# Mutating a minibinder against a universal stress protein

The target is a universal stress protein: MKRPYTILVAVDQSENAKRALKTAIWLAKSTGARLIAVHVVPPPPVAEGVAPTTLERLEKAYLSMGSRILADLAWEAGTKHGFKIETLLETGDAREKILAAAKENSADIIVIGSRGMGRIGRLLLGSVSQSVVQNARIPVLVVK

The starting minibinder is: MSELLKALAKAAKENGVILKVGDVIFVNPEEVSGEEAEELRKRFGLPVRPFSEEEVLKVLEPEED

In silico complex, binder last:
């Protein structure tokens, strides 16, 4: 008996990520797949003269904001799409953490938003989506 | 896997800009020009092809056809 598929979608507050999430929800509904939404919070910038306790407080604030982003998206998925998503909050370099999360959760597909084509009249992949496309060993869908 | 791949191909057709499968990059020709496709090929060092549900399925499951 095969296990259900797992879809990992990378999210933030951007419209591209929201469209990627909507597409990922459709895929999960269509296949009975488990859907994990991952958000990666960057580490706080290191500034000269900043005490270690201040850096710790900034890191906690960033994590709290990231948790709120995921909670809001999970609420919308439930209320607007009737679908319960799992959430995963990571800290670090999104290029690395998205791939690691996919591997750790045995994801079958990664869904991620592009940066959009209209801003400079050309197709742009952000550094995160480009790195994921380049380095993932499972299918990657980039959503406009 | 076959059901997932079919759903993926449909999602790529309707909402996708790029679908990378194995070592091939598929692009939506309505969203990606020939010049942009060449830039992608140079950037990733991988073949870039226009999206076709049939071609995507062949890459993913070539021995089952």
């Amino acid at each position: 008996m095969k296990r259900p598929y797992t879809i990992l979608v990378a999210v933030d507050q951007s419209e591209n990520a929201k469209r990627a999430l909507k597409t990922a929800i459709w895929l999960a509904k269509s296949t009975g797949a488990r859907l994990i939404a991952v958000h990666v919070v960057p580490p706080p910038p290191v500034a000269e003269g900043v005490a270690p306790t201040t850096l710790e407080r900034l890191e906690k604030a960033y994590l709290s904001m990231g948790s709120r982003i995921l909670a809001d998206l999970a609420w919308e998925a439930g209320t607007k799409h009737g679908f319960k998503i799992e959430t995963l909050l990571e800290t670090g370099d999104a290029r690395e953490k998205i791939l690691a999360a996919a591997k750790e959760n045995s994801a079958d597909i990664i869904v991620i938003g592009s940066r959009g084509m209209g801003r400079i009249g050309r197709l742009l992949l952000g550094s995160v989506s480009q790195s994921v496309v380049q380095n993932a060993r499972i299918p990657v869908l980039v959503v406009k | 896997m076959s059901e997932l791949l079919k759903a993926l191909a449909k999602a790529a057709k309707e909402n996708g800009v790029i679908l990378k499968v194995g070592d091939v990059i598929f692009v939506n020709p309505e969203e990606v020009s020939g010049e942009e496709a060449e830039e992608l090929r140079k950037r990733f060092g991988l073949p870039v092809r226009p999206f076709s549900e049939e071609e995507v399925l062949k890459v993913l499951e070539p021995e089952e056809d």

Every structure here is computed, and every effect on binding is a prediction drawn from those models, not a measurement.

## K10G + K20R

Q: Binder Lys10 rests on target Trp26, while binder Lys20 hydrogen-bonds to the target backbone at Val133, Gln134, Ala136 and Val140. Should K10G + K20R be avoided?

A: Not necessarily; it is predicted to be neutral. The Trp26 and Ala136 contacts go, suggesting neither is essential. Only improvements are carried forward, so the start remains the best design so far.

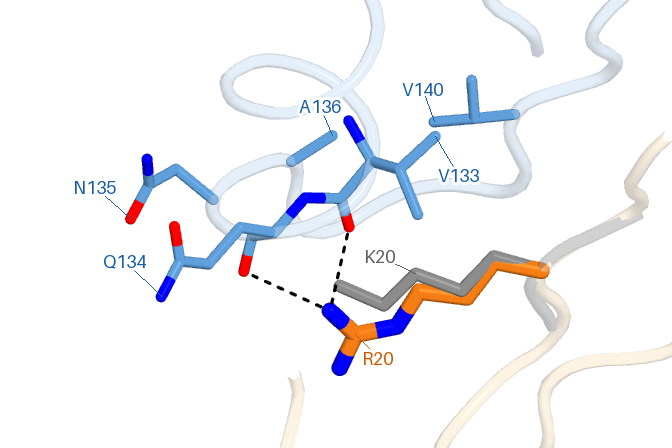
K20R, with the old side chain gray, the new one orange, and target Val133, Gln134, Ala136 and Val140 blue. Dashes in these pictures mark polar contacts in a single prediction; some don't hold up in repeat predictions, and the text doesn't count them.

## I18G + V21S + R43Q

Q: In the binder's first strand, Ile18 lies against target Leu125 and Val142, and Val21 grazes target Pro139. Binder Arg43 hydrogen-bonds to target Gln130. Would I18G + V21S + R43Q be worth keeping?

A: No, predicted binding declines sharply, and the binder cannot be placed reliably. Glycine may strip away a hydrophobic anchor and loosen the strand, though the other mutations could contribute.

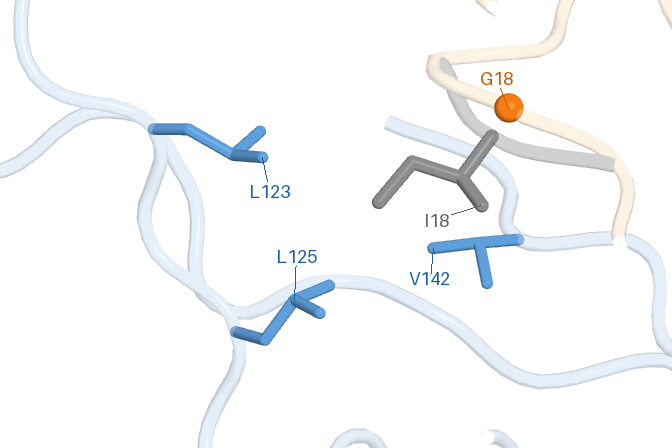
I18G beside target Leu123, Leu125 and Val142.

## G16F + I18M + E36V

Q: Binder Gly16 skims target Leu141 and Val142, Ile18 meets target Leu125 and Val142, and Glu36 touches target Leu123. Is binding diminished by G16F + I18M + E36V?

A: No, it is undiminished in the model. Phe16 reaches Leu141, Met18 trades Leu125 for target Val133, and Val36 moves to target Met117. The binder's first helix both gains and loses contacts, so the changes may cancel.

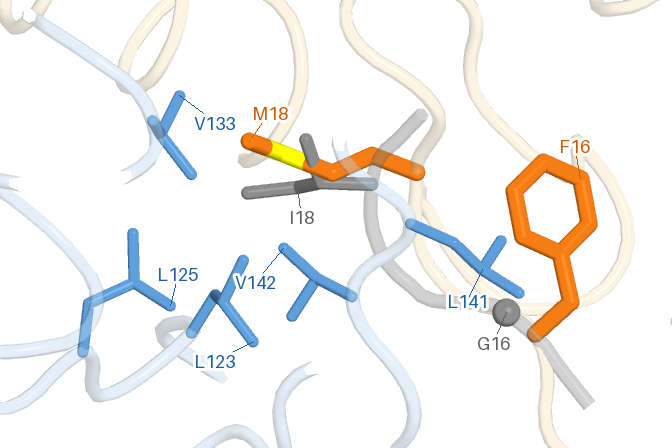
I18M and G16F near target Leu125, Val133, Leu141 and Val142.

## E36V + F44E

Q: In the binder's second helix, Glu36 touches target Leu123, and Phe44 covers target Leu125, Gln130, Val133 and Gln134. What should we expect E36V + F44E to do to binding?

A: Probably nothing, according to the prediction. Val36 only brushes Leu123, and Glu44 retains just Gln134. Despite its broad footprint, the aromatic ring appears dispensable.

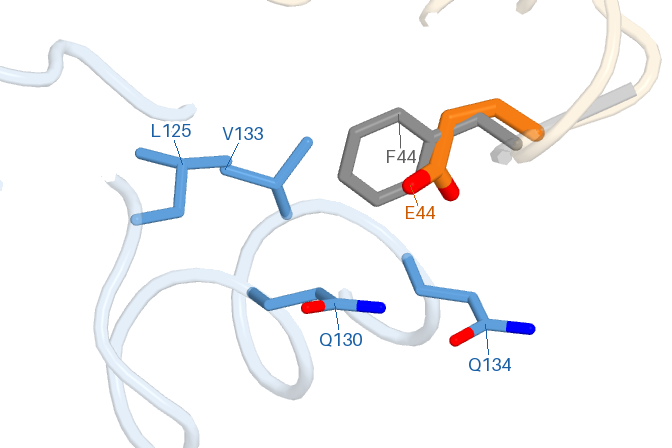
F44E facing target Leu125, Gln130, Val133 and Gln134.

## M1L + A11Q

Q: Binder Met1 hydrogen-bonds through its backbone to target Tyr5, and Ala11, in the first helix, sits on target Trp26 and Leu27. Does the M1L + A11Q variant hold on as well as before?

A: Yes, just as well in the model. Leu1 keeps the bond, which needs no particular side chain. Gln11 keeps both partners and adds target Thr23, without evident benefit.

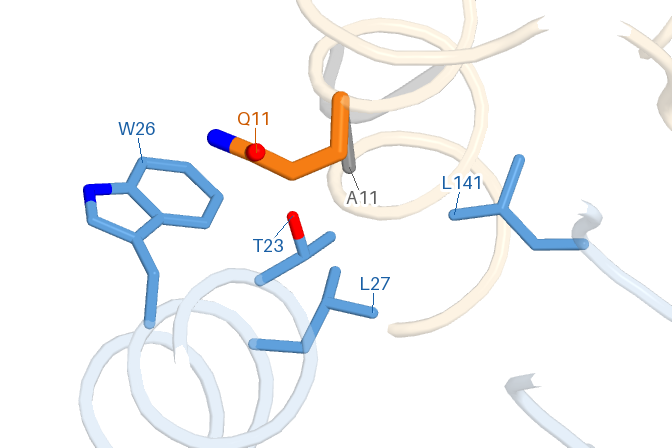
A11Q beside target Thr23, Trp26 and Leu27.

## L19I + F44L

Q: The binder's strand residue Leu19 leans on target Leu141, while Phe44 spans target Leu125, Gln130, Val133 and Gln134. Should L19I + F44L be avoided?

A: Not necessarily; the computed effect is neutral. Ile19 eases away from Leu141, and Leu44 keeps only the glutamines. Binder Leu40 now reaches Leu125, perhaps compensating for the missing ring.

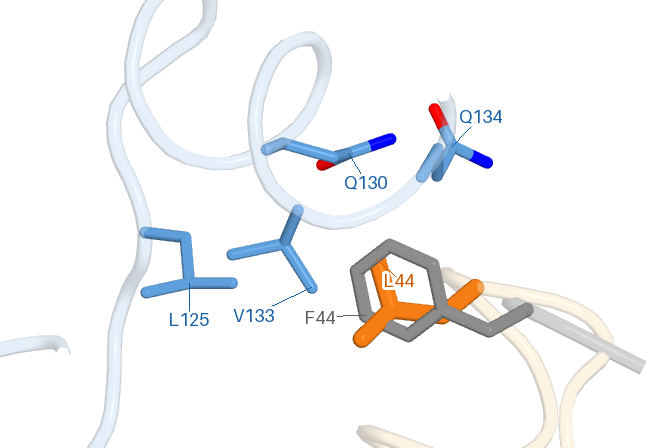
F44L with target Leu125, Gln130, Val133 and Gln134.

## E3S + L4Q + L19V

Q: In the binder's first helix, Glu3 grazes target Tyr5 and Thr31, and Leu4 nestles against both and target Ile109. Binder Leu19 meets target Leu141. Would E3S + L4Q + L19V be worth adopting?

A: Not especially; predicted binding barely changes. Ser3 makes no lasting contact, Gln4 loses Ile109, and Val19 hardly reaches Leu141. Glutamine still lies against Tyr5 and Thr31, which may be why it is tolerated.

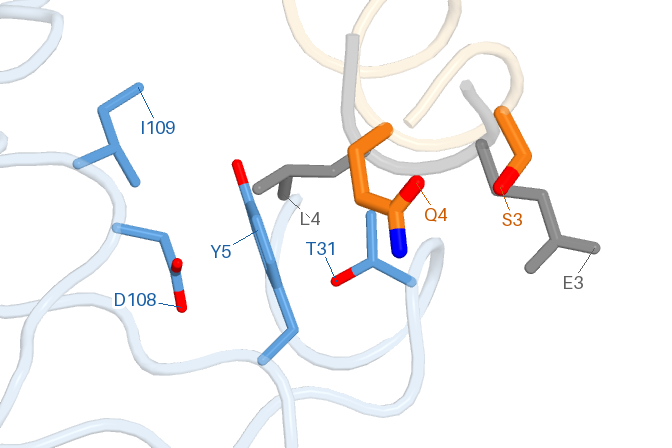
L4Q and E3S near target Tyr5, Thr31 and Ile109.

## I18P + E35F + E36I

Q: Binder Ile18 touches target Leu125 and pairs its backbone with target Val142. In the second helix, Glu35 has no stable partner and Glu36 meets target Leu123. Is binding diminished by I18P + E35F + E36I?

A: Yes, predicted binding is greatly diminished, and no dependable arrangement of the complex emerges. Proline is the likeliest cause, since it lacks the amide hydrogen used in strand pairing, but its effect is not isolated.

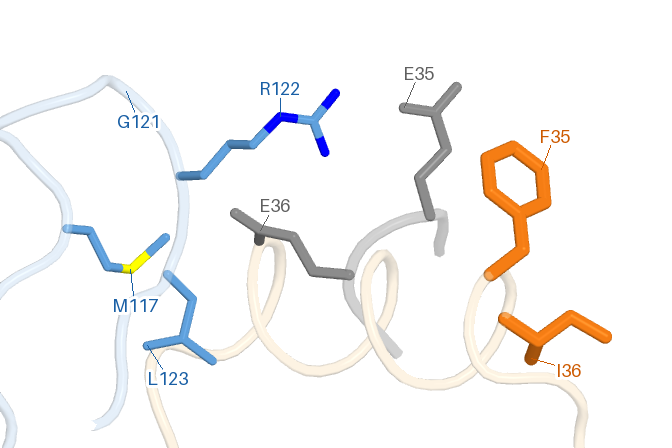
E36I and E35F, overlaid on the earlier design's pose, near target Met117, Arg122 and Leu123.

## L4E + V17A + E31Y

Q: Binder Leu4 contacts target Tyr5, Thr31 and Ile109. Binder Val17 pairs with target Val142 and touches target Lys144, which forms a salt bridge with the binder's loop residue Glu31. What would L4E + V17A + E31Y do to binding?

A: Probably nothing, the model suggests. Glu4 loses Ile109, Ala17 preserves both contacts, and Tyr31 rests on Lys144 without the charge pairing. The salt bridge seems replaceable here.

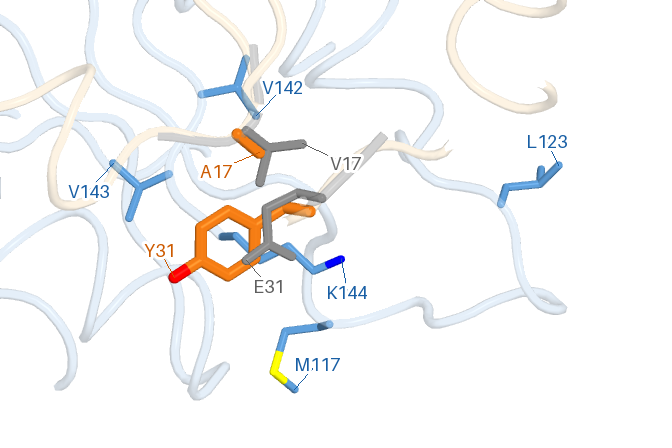
V17A and E31Y around target Val142, Val143 and Lys144.

## N15V + K20W + F44N

Q: Binder Asn15 shares a backbone hydrogen bond with target Lys144. Binder Lys20 bonds to the target backbone around Gln134, and Phe44 covers the patch between target Leu125 and Gln134. Does N15V + K20W + F44N hold on as well as before?

A: No, it is predicted to hold on less well. Val15 touches target Thr23 but loses the Lys144 bond, Trp20 retains only its hydrogen bond to target Val140, and Asn44 bonds to target Gln130 and Gln134. The lost bonds or tryptophan's bulk may be responsible.

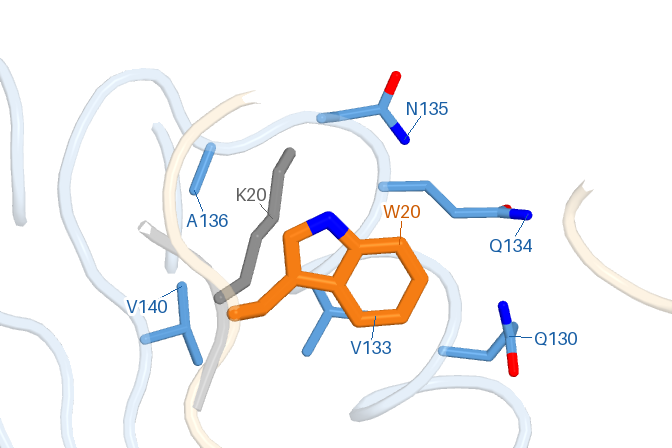
K20W beside target Val133, Gln134, Ala136 and Val140.

## A7D + L19M + K20Y

Q: Binder Ala7 skims the target helix from Trp26 to Thr31, Leu19 rests on target Leu141, and Lys20 bonds to the target backbone around Gln134. Should A7D + L19M + K20Y be avoided?

A: Yes, computed binding drops steeply. Asp7 presses on Thr31, Met19 only grazes Leu141, Tyr20 loses lysine's side-chain bonds, and binder Ile18 leaves target Leu125. A charge near a hydrophobic surface and another aromatic at position 20 are both plausible causes.

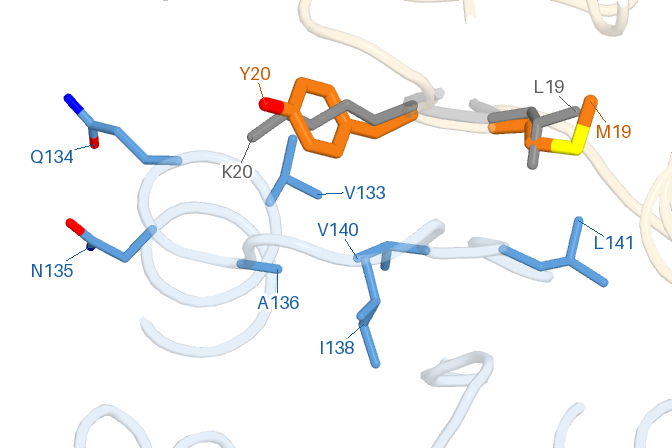
K20Y and L19M near target Val133, Gln134, Val140 and Leu141.

## K20T + E35D

Q: Binder Lys20 reaches the backbone of target Val133, Gln134 and Ala136, while binder Glu35 makes no lasting contact. Would K20T + E35D be worth keeping?

A: Not especially; modelled binding hardly moves. Asp35 stays free, and Thr20 bonds only to target Val140. Lysine's side-chain bonds therefore look optional, so any harm from tryptophan or tyrosine more likely reflects bulk.

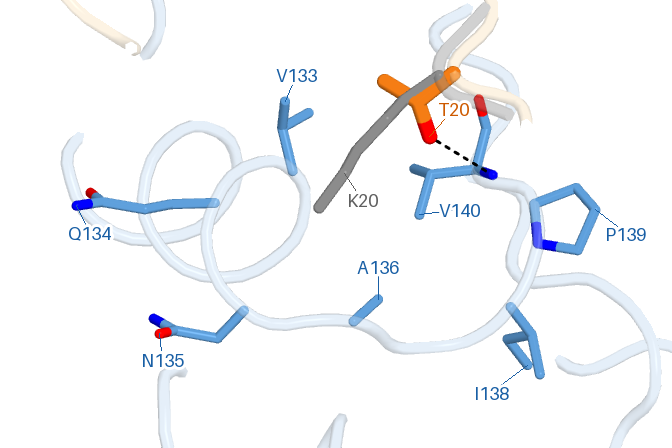
K20T with target Val133, Gln134, Ala136 and Val140.

## L19V + E31R + V32S

Q: Binder Leu19 meets target Leu141. In a binder loop, Glu31 pairs its charge with target Lys144, and Val32 touches target Leu123. Is binding diminished by L19V + E31R + V32S?

A: Yes, it is predicted to be diminished. Val19 and Arg31 scarcely reach their partners, and Ser32 loses contact. L19V and loss of the salt bridge each appeared in neutral variants, so suspicion falls on repulsion between Arg31 and Lys144, the lost hydrophobic contact at 32, or both.

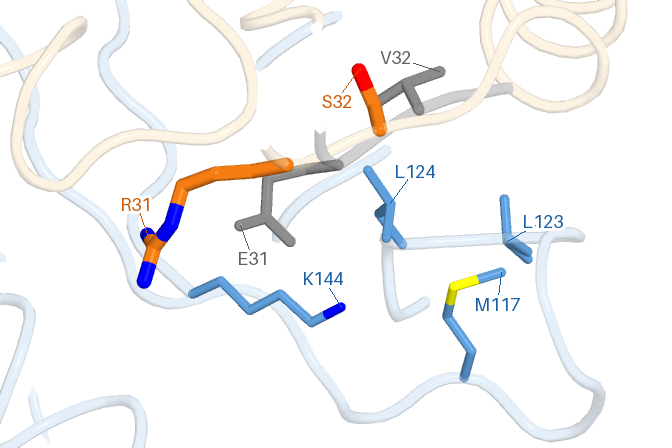
E31R and V32S near target Leu123, Leu124 and Lys144.

## K10R + V17A

Q: Binder Lys10 lies on target Trp26, while Val17 pairs with target Val142 and touches target Lys144. What should we expect from K10R + V17A?

A: Probably no change in predicted binding. All those contacts persist, presumably because arginine offers a similarly long side chain and alanine the same backbone. The start is still the best design so far.

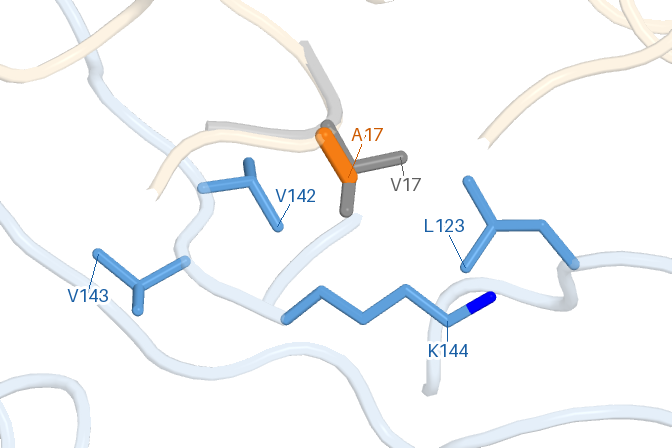
V17A alongside target Val142, Val143 and Lys144.

## I18L + F44L

Q: Binder Ile18 sits against target Leu125 and Val142, and Phe44 against target Leu125, Gln130, Val133 and Gln134. Does I18L + F44L hold on as well as before?

A: Yes, and it is predicted to hold even better, becoming the best design so far. Leu18 adds Val133, Leu44 keeps only the glutamines, and binder Val17 and Val32 gain target Leu124. Leucine's different branching at 18 may suit space vacated by the ring. F44L was neutral alongside L19I, which points toward Leu18 or the combination.

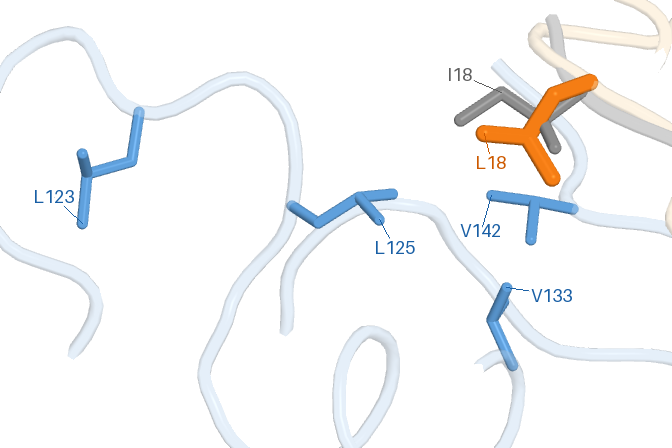
I18L among target Leu123, Leu125, Val133 and Val142.

## L4F + L19I + D65Q

Q: Binder Leu4 contacts target Tyr5, Thr31 and Ile109, Leu19 meets target Leu141, and the binder's terminal Asp65 has no stable partner. Should adding L4F + L19I + D65Q be avoided?

A: No, it boosts predicted binding, and all three join I18L + F44L in the best design so far. Phe4 keeps leucine's partners and adds target Ile7 and Ala33, Ile19 holds Leu141, and Gln65 stays free. Binder Glu14 and Leu60 also gain target Lys144 and Pro139, respectively. The ring probably fills a hydrophobic pocket more completely, though no variant tests it alone.

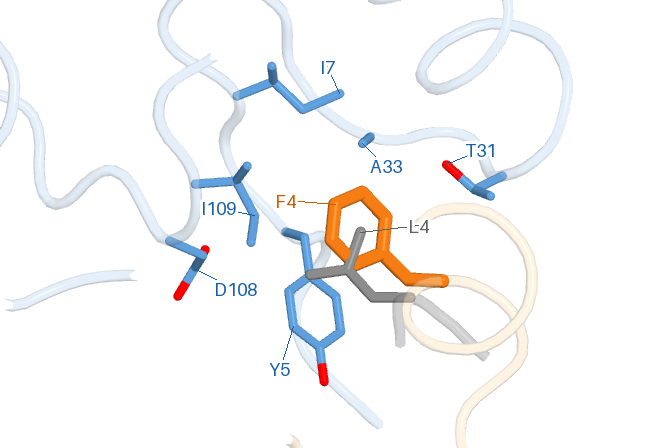
L4F among target Tyr5, Ile7, Thr31, Ala33 and Ile109.

## G16A + E53P

Q: Binder Gly16, in the loop before the first strand, skims target Leu141 through Lys144. Glu53, in the binder's third helix, makes no lasting contact. Would G16A + E53P be worth keeping?

A: No, computed binding declines. Ala16 skims the same residues, but binder Leu8 loses Leu141 and binder Glu14 loses its Lys144 bond. Alanine might shift the turn, or proline might disturb its helix. Phenylalanine at 16 was tolerated in an earlier variant, so the cause is unclear.

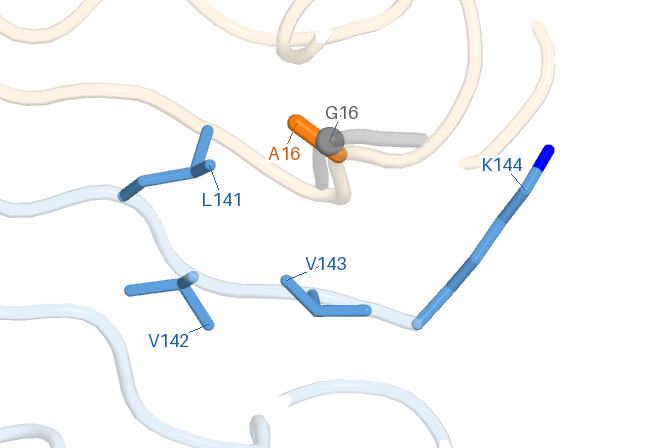
G16A beside target Leu141, Val142, Val143 and Lys144.

## L8I + V17I

Q: Binder Leu8, in the first helix, touches target Leu27, Ile109 and Leu141, while Val17 lies along target Leu124, Val142 and Lys144. Is binding diminished by L8I + V17I?

A: No, it is predicted to be undiminished, though with no gain to carry forward. Ile8 keeps only Ile109, which binder Phe4 trades for target Asp108. Ile17 shifts its packing from Val142 to target Val143 but retains the Val142 backbone bond, which may help absorb the rearrangement.

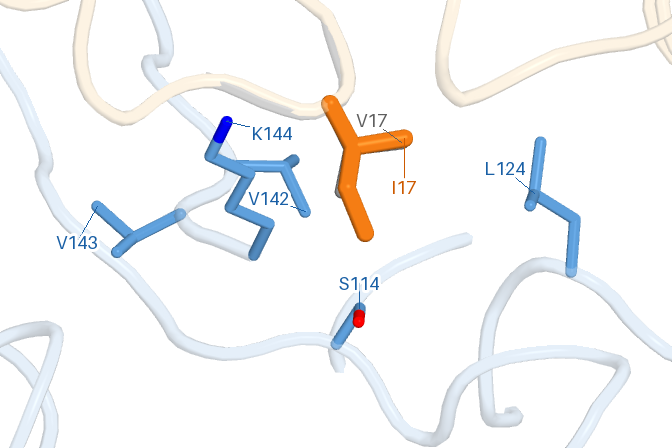
V17I near target Leu124, Val142, Val143 and Lys144.

## L8I + V17I + E64A

Q: Binder Leu8 and Val17 start from those same contacts, and Glu64, in the binder's tail, has no stable partner. What would L8I + V17I + E64A do to binding?

A: Probably nothing, by prediction, so it is set aside. Both isoleucines behave as before and Ala64 stays off the target, suggesting this tail charge matters little.

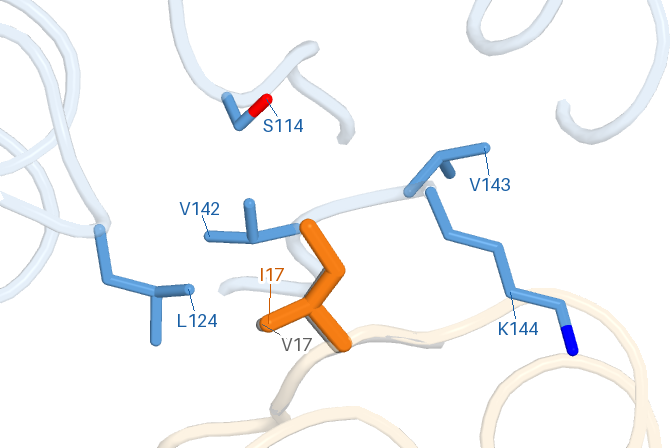
V17I with target Ser114, Leu124, Val142, Val143 and Lys144.

## The resulting design

The best design overall carries L4F + I18L + L19I + F44L + D65Q. It is predicted to bind far better than the start, with a confidently modelled interface.

Its sequence is: MSEFLKALAKAAKENGVLIKVGDVIFVNPEEVSGEEAEELRKRLGLPVRPFSEEEVLKVLEPEEQ

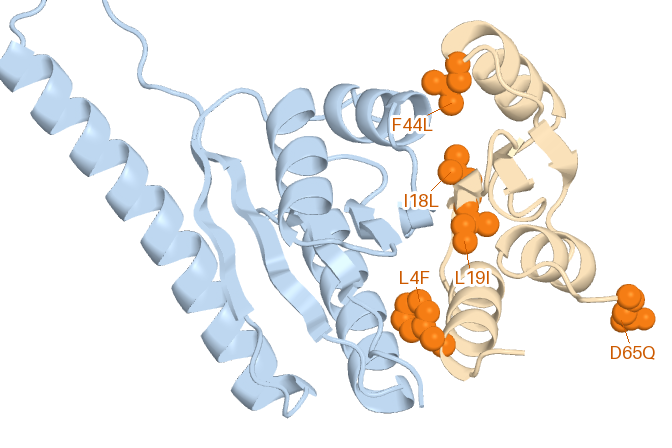
The whole final complex, with the target pale blue, the binder pale orange and the mutated side chains as orange spheres.

## What this target wants from a binder

The predictions favor a binder strand at positions 17 to 20 that pairs its backbone with target Val140 and Val142. Position 18 suits an aliphatic side chain, with leucine, accompanied by Leu44, reaching target Leu125, Val133 and Val142. Position 17 accepts alanine, valine or isoleucine, leucine or isoleucine at 19 can cover target Leu141, and position 20 accepts lysine, arginine or threonine.

They also favor hydrophobic packing on both sides of that strand. On one side, binder Phe4 fills the pocket around target Tyr5, Ile7 and Ile109, while binder Leu8 and Ala11 cover target Leu27. On the other, binder Val32 and Leu40 meet the target loop bearing Leu124 and Leu125. Binder positions 10 and 44 are permissive, and either glutamate or tyrosine at 31 can face target Lys144.

The warnings all come from combined mutations, so individual blame is inferred. The predictions most strongly disfavor variants with glycine or proline at 18, or with aspartate at 7 alongside methionine at 19 and tyrosine at 20. They also argue against tryptophan at 20 with a lost backbone bond at 15, a positive charge at 31 with a polar residue at 32, and alanine at 16 with proline at 53.